Interviewer: What surface of the target does this binder cover?

Designer: A mostly helical patch on a Bradyrhizobium restriction endonuclease, mixing glutamines, small nonpolar side chains and arginines. The binder is a nanobody. All structures and binding outcomes here are computed predictions, not measurements.

Interviewer: The target sequence is: MAAISGQRIATAFTSGDAAATAHAKGQALEGLLGYVFEKYPGVKLLDRNVVVANGSEEIDLVFWNDRVANGLPFLPNILLFECKNWVHPVGSDAVVYFINKVRSRHLEFGFLIAANGITGDAADLNAAHQQIHNALIADNVKIIVINRQELRGISSTQQLTALIQAKIARIILRGA

The starting nanobody is: EVQLVESGGGLVQAGGSLRLSCVASGITLSPGYLAWYRQPPGNERDWVATIHFTQKFYADSVKGRFTVSRDNAKNTLYLQMNSLEPEDTATYYCWDLLNEIWGQGTLVTVSS

Computed backbone of the complex, before any changes:
């Protein structure tokens, strides 16, 4: 278990909130995620803002995961992240676009970091939550959504693992 | 009706103690990732403590002073708050991640 600095998290949100442009706000969130996930043994930032060879897609963050026992052994070797530091919840179209990035790379998991969450109600499987449910049913793709309040509450890799496991369980048991 | 109801808040002097309860009705509390959050006046809702099966996690500001626990027979989540400080003044909410439900909150005021 590695400690995660609450001050570093708070600073990242303060910098992002003060940033003048959407690009700068997104960069602050990406920087925070680089710090947080590299605290895991065997997890390394592989690339940021990746444009695929055909020029049609951009991937915000990619980590390599060695899947060591005290790291994230239950997740795949490639961890793909989308970061949305939007004022409003992320809607269905943006979620579908991200699902397609995950599915087209034959990945089982995708991380959607949505500062203000996604649209709809998970219990009612509507709006953006419906799209996450459809991805699970159709392709066994699990979209793990983490919001600002959850990020602010991360104090250690062990606690973050508990959060990720609980999110996966909710997707499987509740459909999104 | 499915709900989480917090209780046990109130006015207390610095150095005092309070025990908050969060009782679930219409649903069974999840075995994993039950959390306490607090919202100080005029501020964002901040994480306080989480219980996940037998594991317990605490924000740095409350470590050693607060203890999270649960009683499955009573379908209740607890927060024992000792050595209270004025900075602990907030509305306290319980959160059940798996069921995706918040309580309505209980106000804690710590006077100097």
């Amino acid at each position: 278990m590695a400690a995660i600095s609450g001050q570093r998290i708070a600073t990242a949100f303060t910098s992002g909130d003060a940033a003048a442009t959407a690009h700068a706000k997104g960069q602050a969130l990406e920087g925070l995620l680089g710090y947080v996930f590299e605290k895991y043994p065997g997890v390394k930032l592989l690339d940021r803002n990746v444009v695929v060879a055909n020029g049609s897609e951009e991937i915000d963050l990619v980590f390599w995961n060695d899947r060591v026992a005290n790291g994230l052994p239950f997740l795949p070797n490639i961890l793909l992240f989308e970061c949305k530091n939007w004022v409003h919840p992320v809607g269905s179209d943006a979620v579908v676009y991200f699902i397609n990035k995950v599915r087209s790379r034959h990945l089982e998991f995708g991380f959607l970091i949505a500062a203000n969450g996604i649209t709809g109600d998970a219990a009612d499987l509507n709006a953006a939550h419906q799209q996450i449910h459809n991805a699970l049913i159709a392709d066994n793709v699990k979209i793990i959504v983490i919001n600002r309040q959850e990020l602010r509450g991360i104090s250690s890799t062990q606690q973050l693992t508990a959060l990720i496991q609980a999110k996966i369980a909710r997707i499987i048991l509740r459909g999104a | 009706e499915v709900q989480l109801v917090e209780s046990g808040g109130g006015l207390v002097q610095a150095g005092g103690s309070l025990r908050l309860s969060c009782v679930a009705s219409g649903i069974t509390l999840s075995p994993g990732y039950l959390a306490w959050y607090r919202q100080p006046p005029g501020n964002e809702r901040d994480w306080v403590a989480t219980i996940h099966f037998t594991q317990k996690f605490y924000a740095d500001s409350v470590k050693g002073r607060f203890t999270v626990s649960r009683d499955n027979a009573k379908n209740t989540l607890y927060l024992q708050m000792n050595s209270l400080e004025p900075e602990d003044t907030a509305t306290y909410y319980c959160w059940d991640l798996l069921n995706e439900i918040w309580g309505q909150g209980t106000l804690v005021t710590v006077s100097s």

How do they meet?

Designer: Numbering each chain sequentially, the binder's Y33, H52 and F57 gather around target A162, while CDR3 lies near target R170 and R174. Each mutant is compared with the template, the best design so far.

Interviewer: What does H52Y in CDR2 do?

Designer: It is predicted to be neutral, so the template stays. Tyrosine keeps histidine's contact with target A162 and adds a hydrogen bond to Q165. The binder's Y33 loses its bond to target Q159, which may offset the gain.

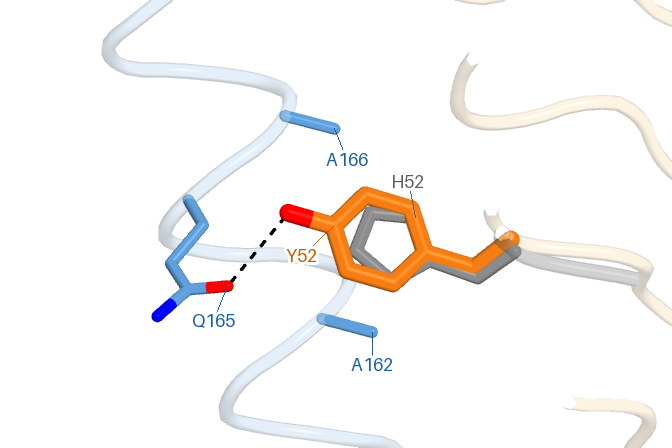
H52Y near target A162, Q165 and A166, with the old side chain gray, the new orange and target residues blue. In every panel, a dashed line is a polar contact in that particular model; the text follows the consensus of the predictions, so the two can differ.

Interviewer: And F57A, also in CDR2?

Designer: That swap is predicted to be strongly deleterious. Phenylalanine covers target Q158, Q159 and A162, whereas alanine reaches only Q159, and the binder's Y33 loses its hydrogen bond. In this template, nothing seems to make up for the missing ring.

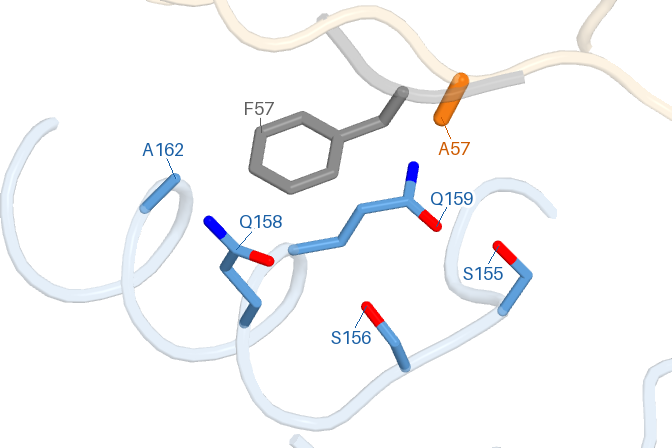
F57A beside target Q158, Q159 and A162.

Interviewer: What about L34N, H52Y and N99D together?

Designer: This mutant is predicted to be beneficial and becomes the template. In CDR3, D99 turns a hydrogen bond with target R174 into a salt bridge. Y52 again bonds to target Q165, and CDR1 position 34 makes no lasting contact either way. Since H52Y alone was neutral, the charge pairing is a plausible cause, though it isn't isolated here.

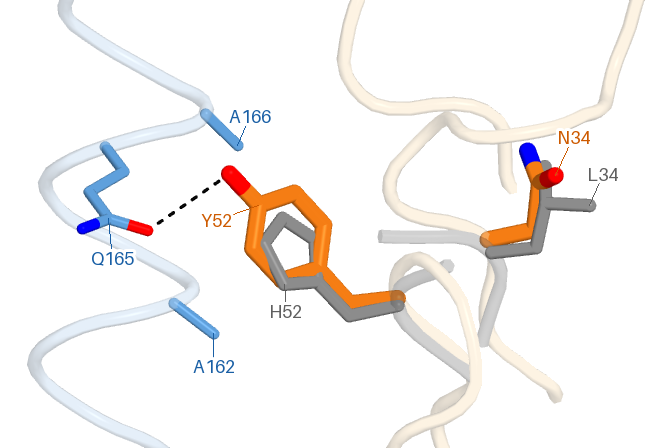
H52Y and L34N, with target A162, Q165 and A166.

Interviewer: How do Y58Q, L98E and E100Y fare?

Designer: They are predicted to be deleterious. In CDR3, E98 trades leucine's close fit against target R170, L173 and R174 for backbone hydrogen bonds. Y100 touches target A122 and R170 and bonds to K167, but gives up the R170 salt bridge. CDR2 position 58 only grazes target S155 either way. Either CDR3 loss could be responsible.

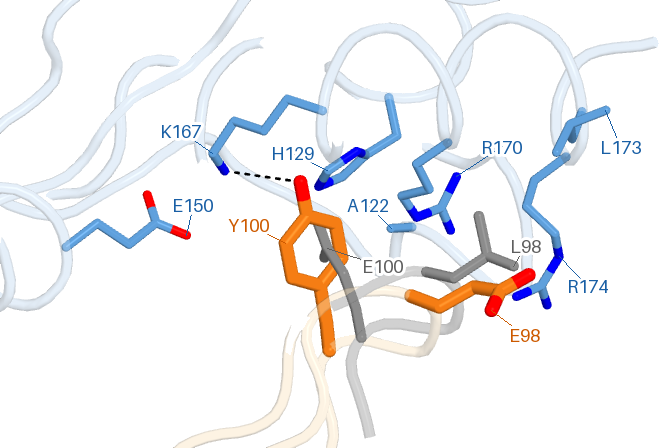
E100Y and L98E among target A122, K167, R170, L173 and R174.

Interviewer: Take Q55L with F57Y in CDR2.

Designer: The pair is predicted to be deleterious. Leucine cannot replace glutamine's hydrogen bond to target Q158 and hardly reaches that residue. Y57 keeps target Q159 but loses Q158 and A162. Both swaps thin the contact with this helix, so neither can be singled out.

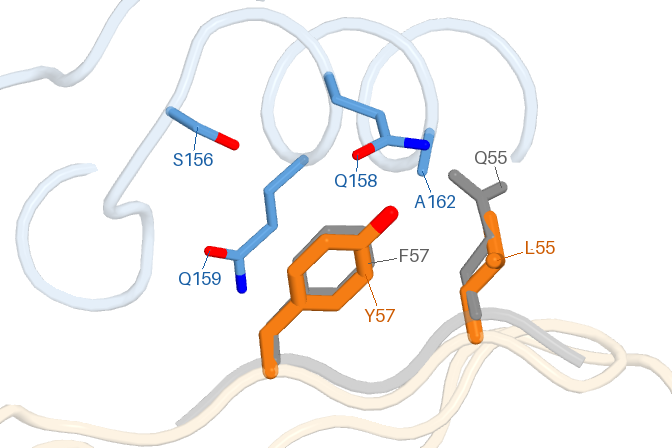
F57Y and Q55L near target Q158, Q159 and A162.

Interviewer: What happens with E100D?

Designer: It is predicted to be beneficial and is carried forward. Aspartate keeps glutamate's contact and salt bridge with target R170, and the binder's L97 gains a backbone hydrogen bond to that arginine. The shorter acid may let the loop settle more snugly.

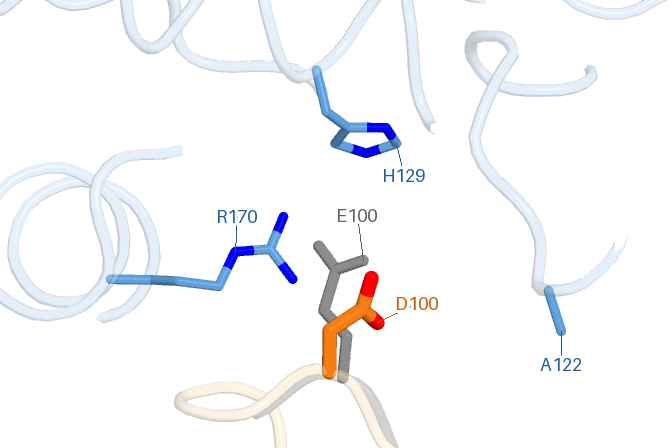
E100D with target A122, H129 and R170.

Interviewer: And Q55L with D99R?

Designer: This combination is predicted to be deleterious. L55 touches target Q158 without the hydrogen bond. R99 lies against target R174, putting like charges together where there was a salt bridge. Repulsion is a likely contributor, although Q55L may share the cost.

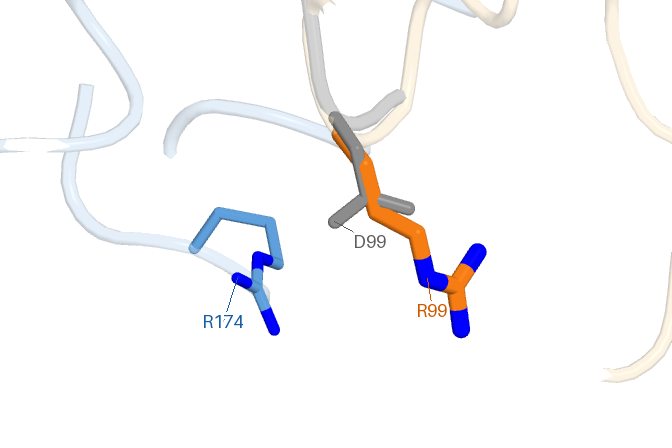
D99R next to target R174.

Interviewer: What about Y33H in CDR1 with D99N?

Designer: The effect is predicted to be strongly deleterious. Tyrosine spans target A162, L163 and A166, while the smaller histidine retains only A166. N99 reduces the salt bridge with target R174 to a hydrogen bond. Nonpolar contact and charge pairing decline together.

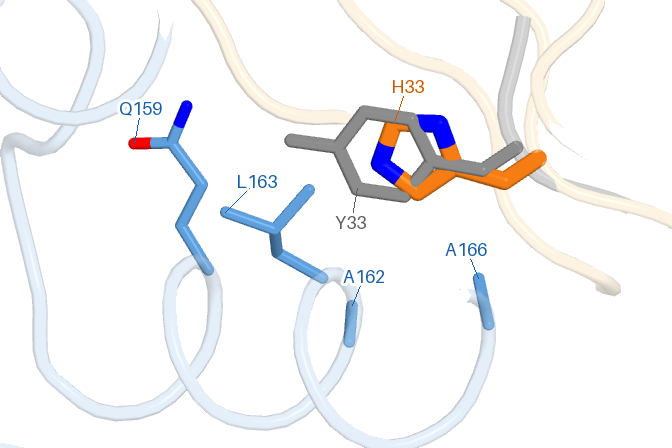
Y33H facing target Q159, A162, L163 and A166.

Interviewer: Consider Y33N, F57G and Y58F.

Designer: Together they are predicted to be strongly deleterious, and the binder cannot be placed reliably, so its new contacts are unknown. The swaps remove the Y33 ring from target A162, L163 and A166, and the F57 ring from Q158 and Q159. Those losses probably matter more than altering Y58, which only brushed target S155.

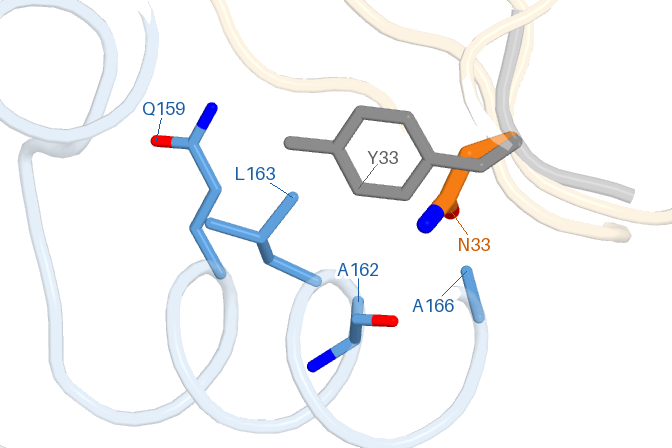
Y33N overlaid on the template's pose, near target A162, L163 and A166.

Interviewer: And Y33R by itself?

Designer: It too is predicted to be strongly deleterious, again without a trustworthy placement. This time position 33 alone is responsible. A flexible, charged arginine presumably suits the nonpolar patch at target A162, L163 and A166 less well than a flat ring.

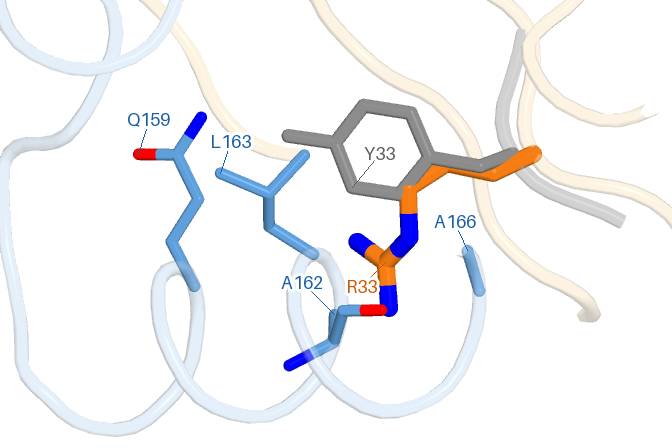
Y33R overlaid on the template's pose, near target Q159, A162, L163 and A166.

Interviewer: How about G32L in CDR1 with F57A?

Designer: This pair is predicted to be beneficial, giving a new template. Glycine had no stable contact, but L32 rests against target A166. A57 only skims target S155 and Q159, while the binder's Y33 and Y52 now lean on Q159. Hydrogen bonds to target Q158 and Q165 disappear. F57A was costly earlier, so the added leucine or the swaps adopted since may compensate for the ring.

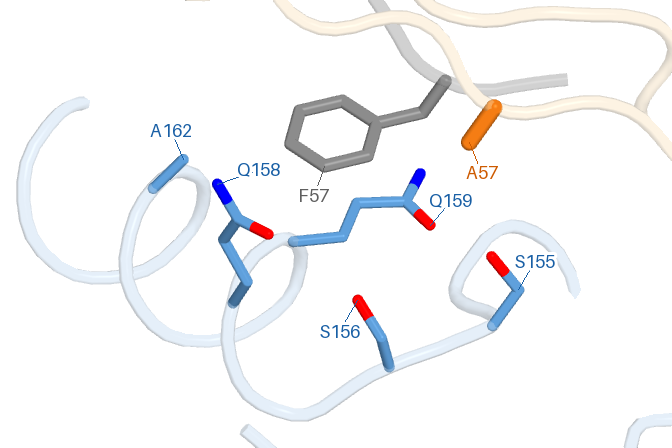
F57A near target S155, Q158, Q159 and A162.

Interviewer: What does Y33A with T50A do?

Designer: It is predicted to be strongly deleterious. Y33 and CDR2's T50 both hydrogen-bond to target Q159, and Y33 also covers A162 and L163. A33 merely grazes target A166, and A50 has no lasting partner. The binder shifts, with its L32 sliding toward target A169 and R170, suggesting that the original pair helps hold it in register.

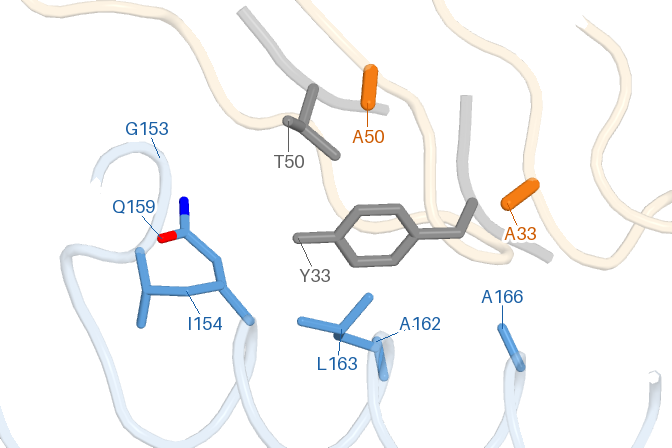
Y33A and T50A with target Q159, A162, L163 and A166.

Interviewer: And D99N alone?

Designer: This single swap is predicted to be strongly deleterious. Asparagine is about the size of aspartate and still hydrogen-bonds to target R174, but the salt bridge is gone. That points to the negative charge itself, consistent with the earlier mutants at this position.

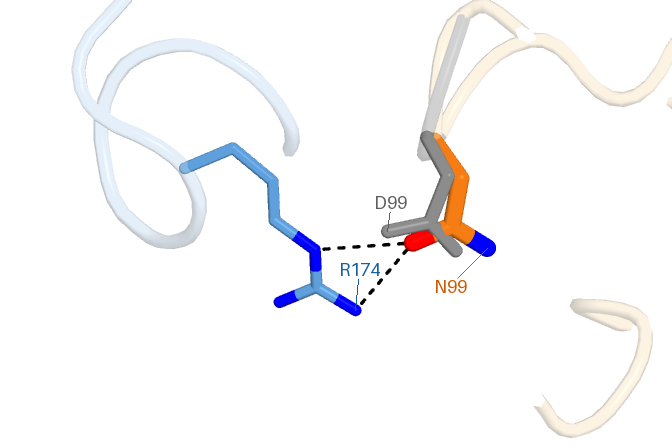
D99N beside target R174.

Interviewer: What of L32F, Y33W and L97D?

Designer: The trio is predicted to be strongly deleterious, leaving the binding arrangement uncertain. Larger rings may crowd the space where L32 meets target A166 and Y33 meets Q159, A162 and L163. Aspartate also puts a charge where L97 nestled against target L163, A166 and K167. Their separate effects are unknown.

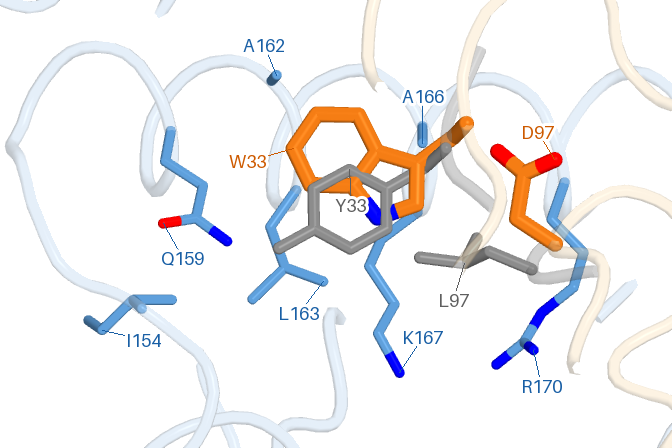
Y33W and L97D overlaid on the template's pose, near target Q159, L163, A166, K167 and R170.

Interviewer: And Y52W, L97G and L98P?

Designer: These are predicted to be strongly deleterious, with no dependable model of the complex. Tryptophan adds bulk where Y52 fits target Q158, Q159 and A162. Glycine removes L97's side chain from the helix, and proline may distort the loop where L98 meets target A169, R170 and R174. Any of them could contribute.

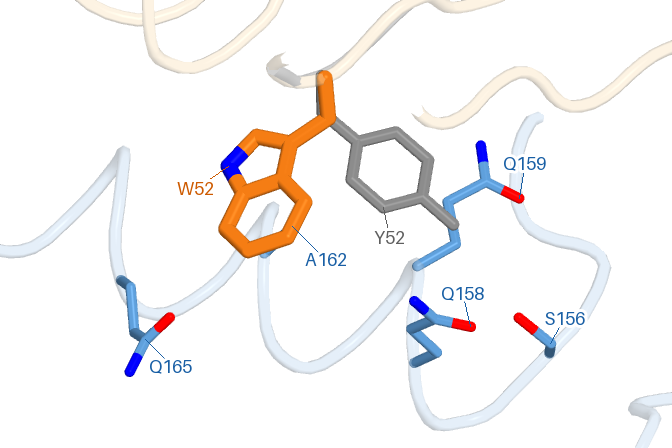
Y52W overlaid on the template's pose, near target Q158, Q159, A162 and Q165.

Interviewer: Which design comes out best overall?

Designer: The template carrying G32L, L34N, H52Y, F57A, N99D and E100D. It is predicted to bind far better than the starting nanobody, with a confidently modelled interface. Its sequence is: EVQLVESGGGLVQAGGSLRLSCVASGITLSPLYNAWYRQPPGNERDWVATIYFTQKAYADSVKGRFTVSRDNAKNTLYLQMNSLEPEDTATYYCWDLLDDIWGQGTLVTVSS

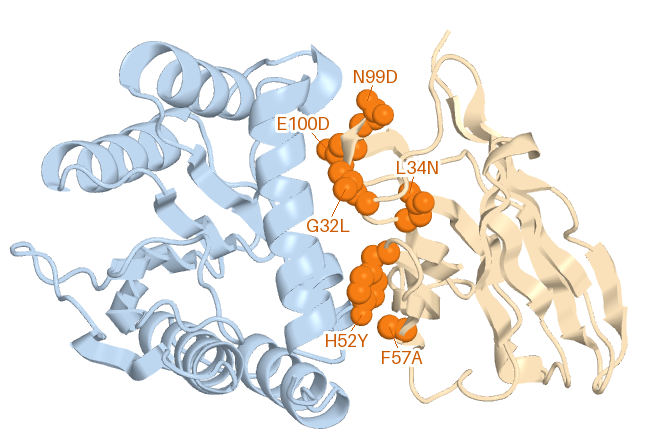
The final complex, with the target pale blue, the binder pale orange and side chains that differ from the start as orange spheres.

Interviewer: So what does this target want from a binder?

Designer: The predictions favor nonpolar cover along its helix and acids beside its arginines. On the binder, that means tyrosine at 33 over target Q159, A162 and L163, and aspartates at 99 and 100 facing target R174 and R170. Single swaps support those choices. Evidence from combined swaps also favors leucines at 32, 97 and 98, along target A166 to R174, and polar T50 and Q55 near target Q159 and Q158.

The predictions argue against replacing Y33, neutralizing or reversing the charge at 99 and, less certainly, putting acids or backbone-altering residues at 97 and 98. Position 57 depends on context: alanine is costly in the starting design but accommodated in one that includes L32 and Y52.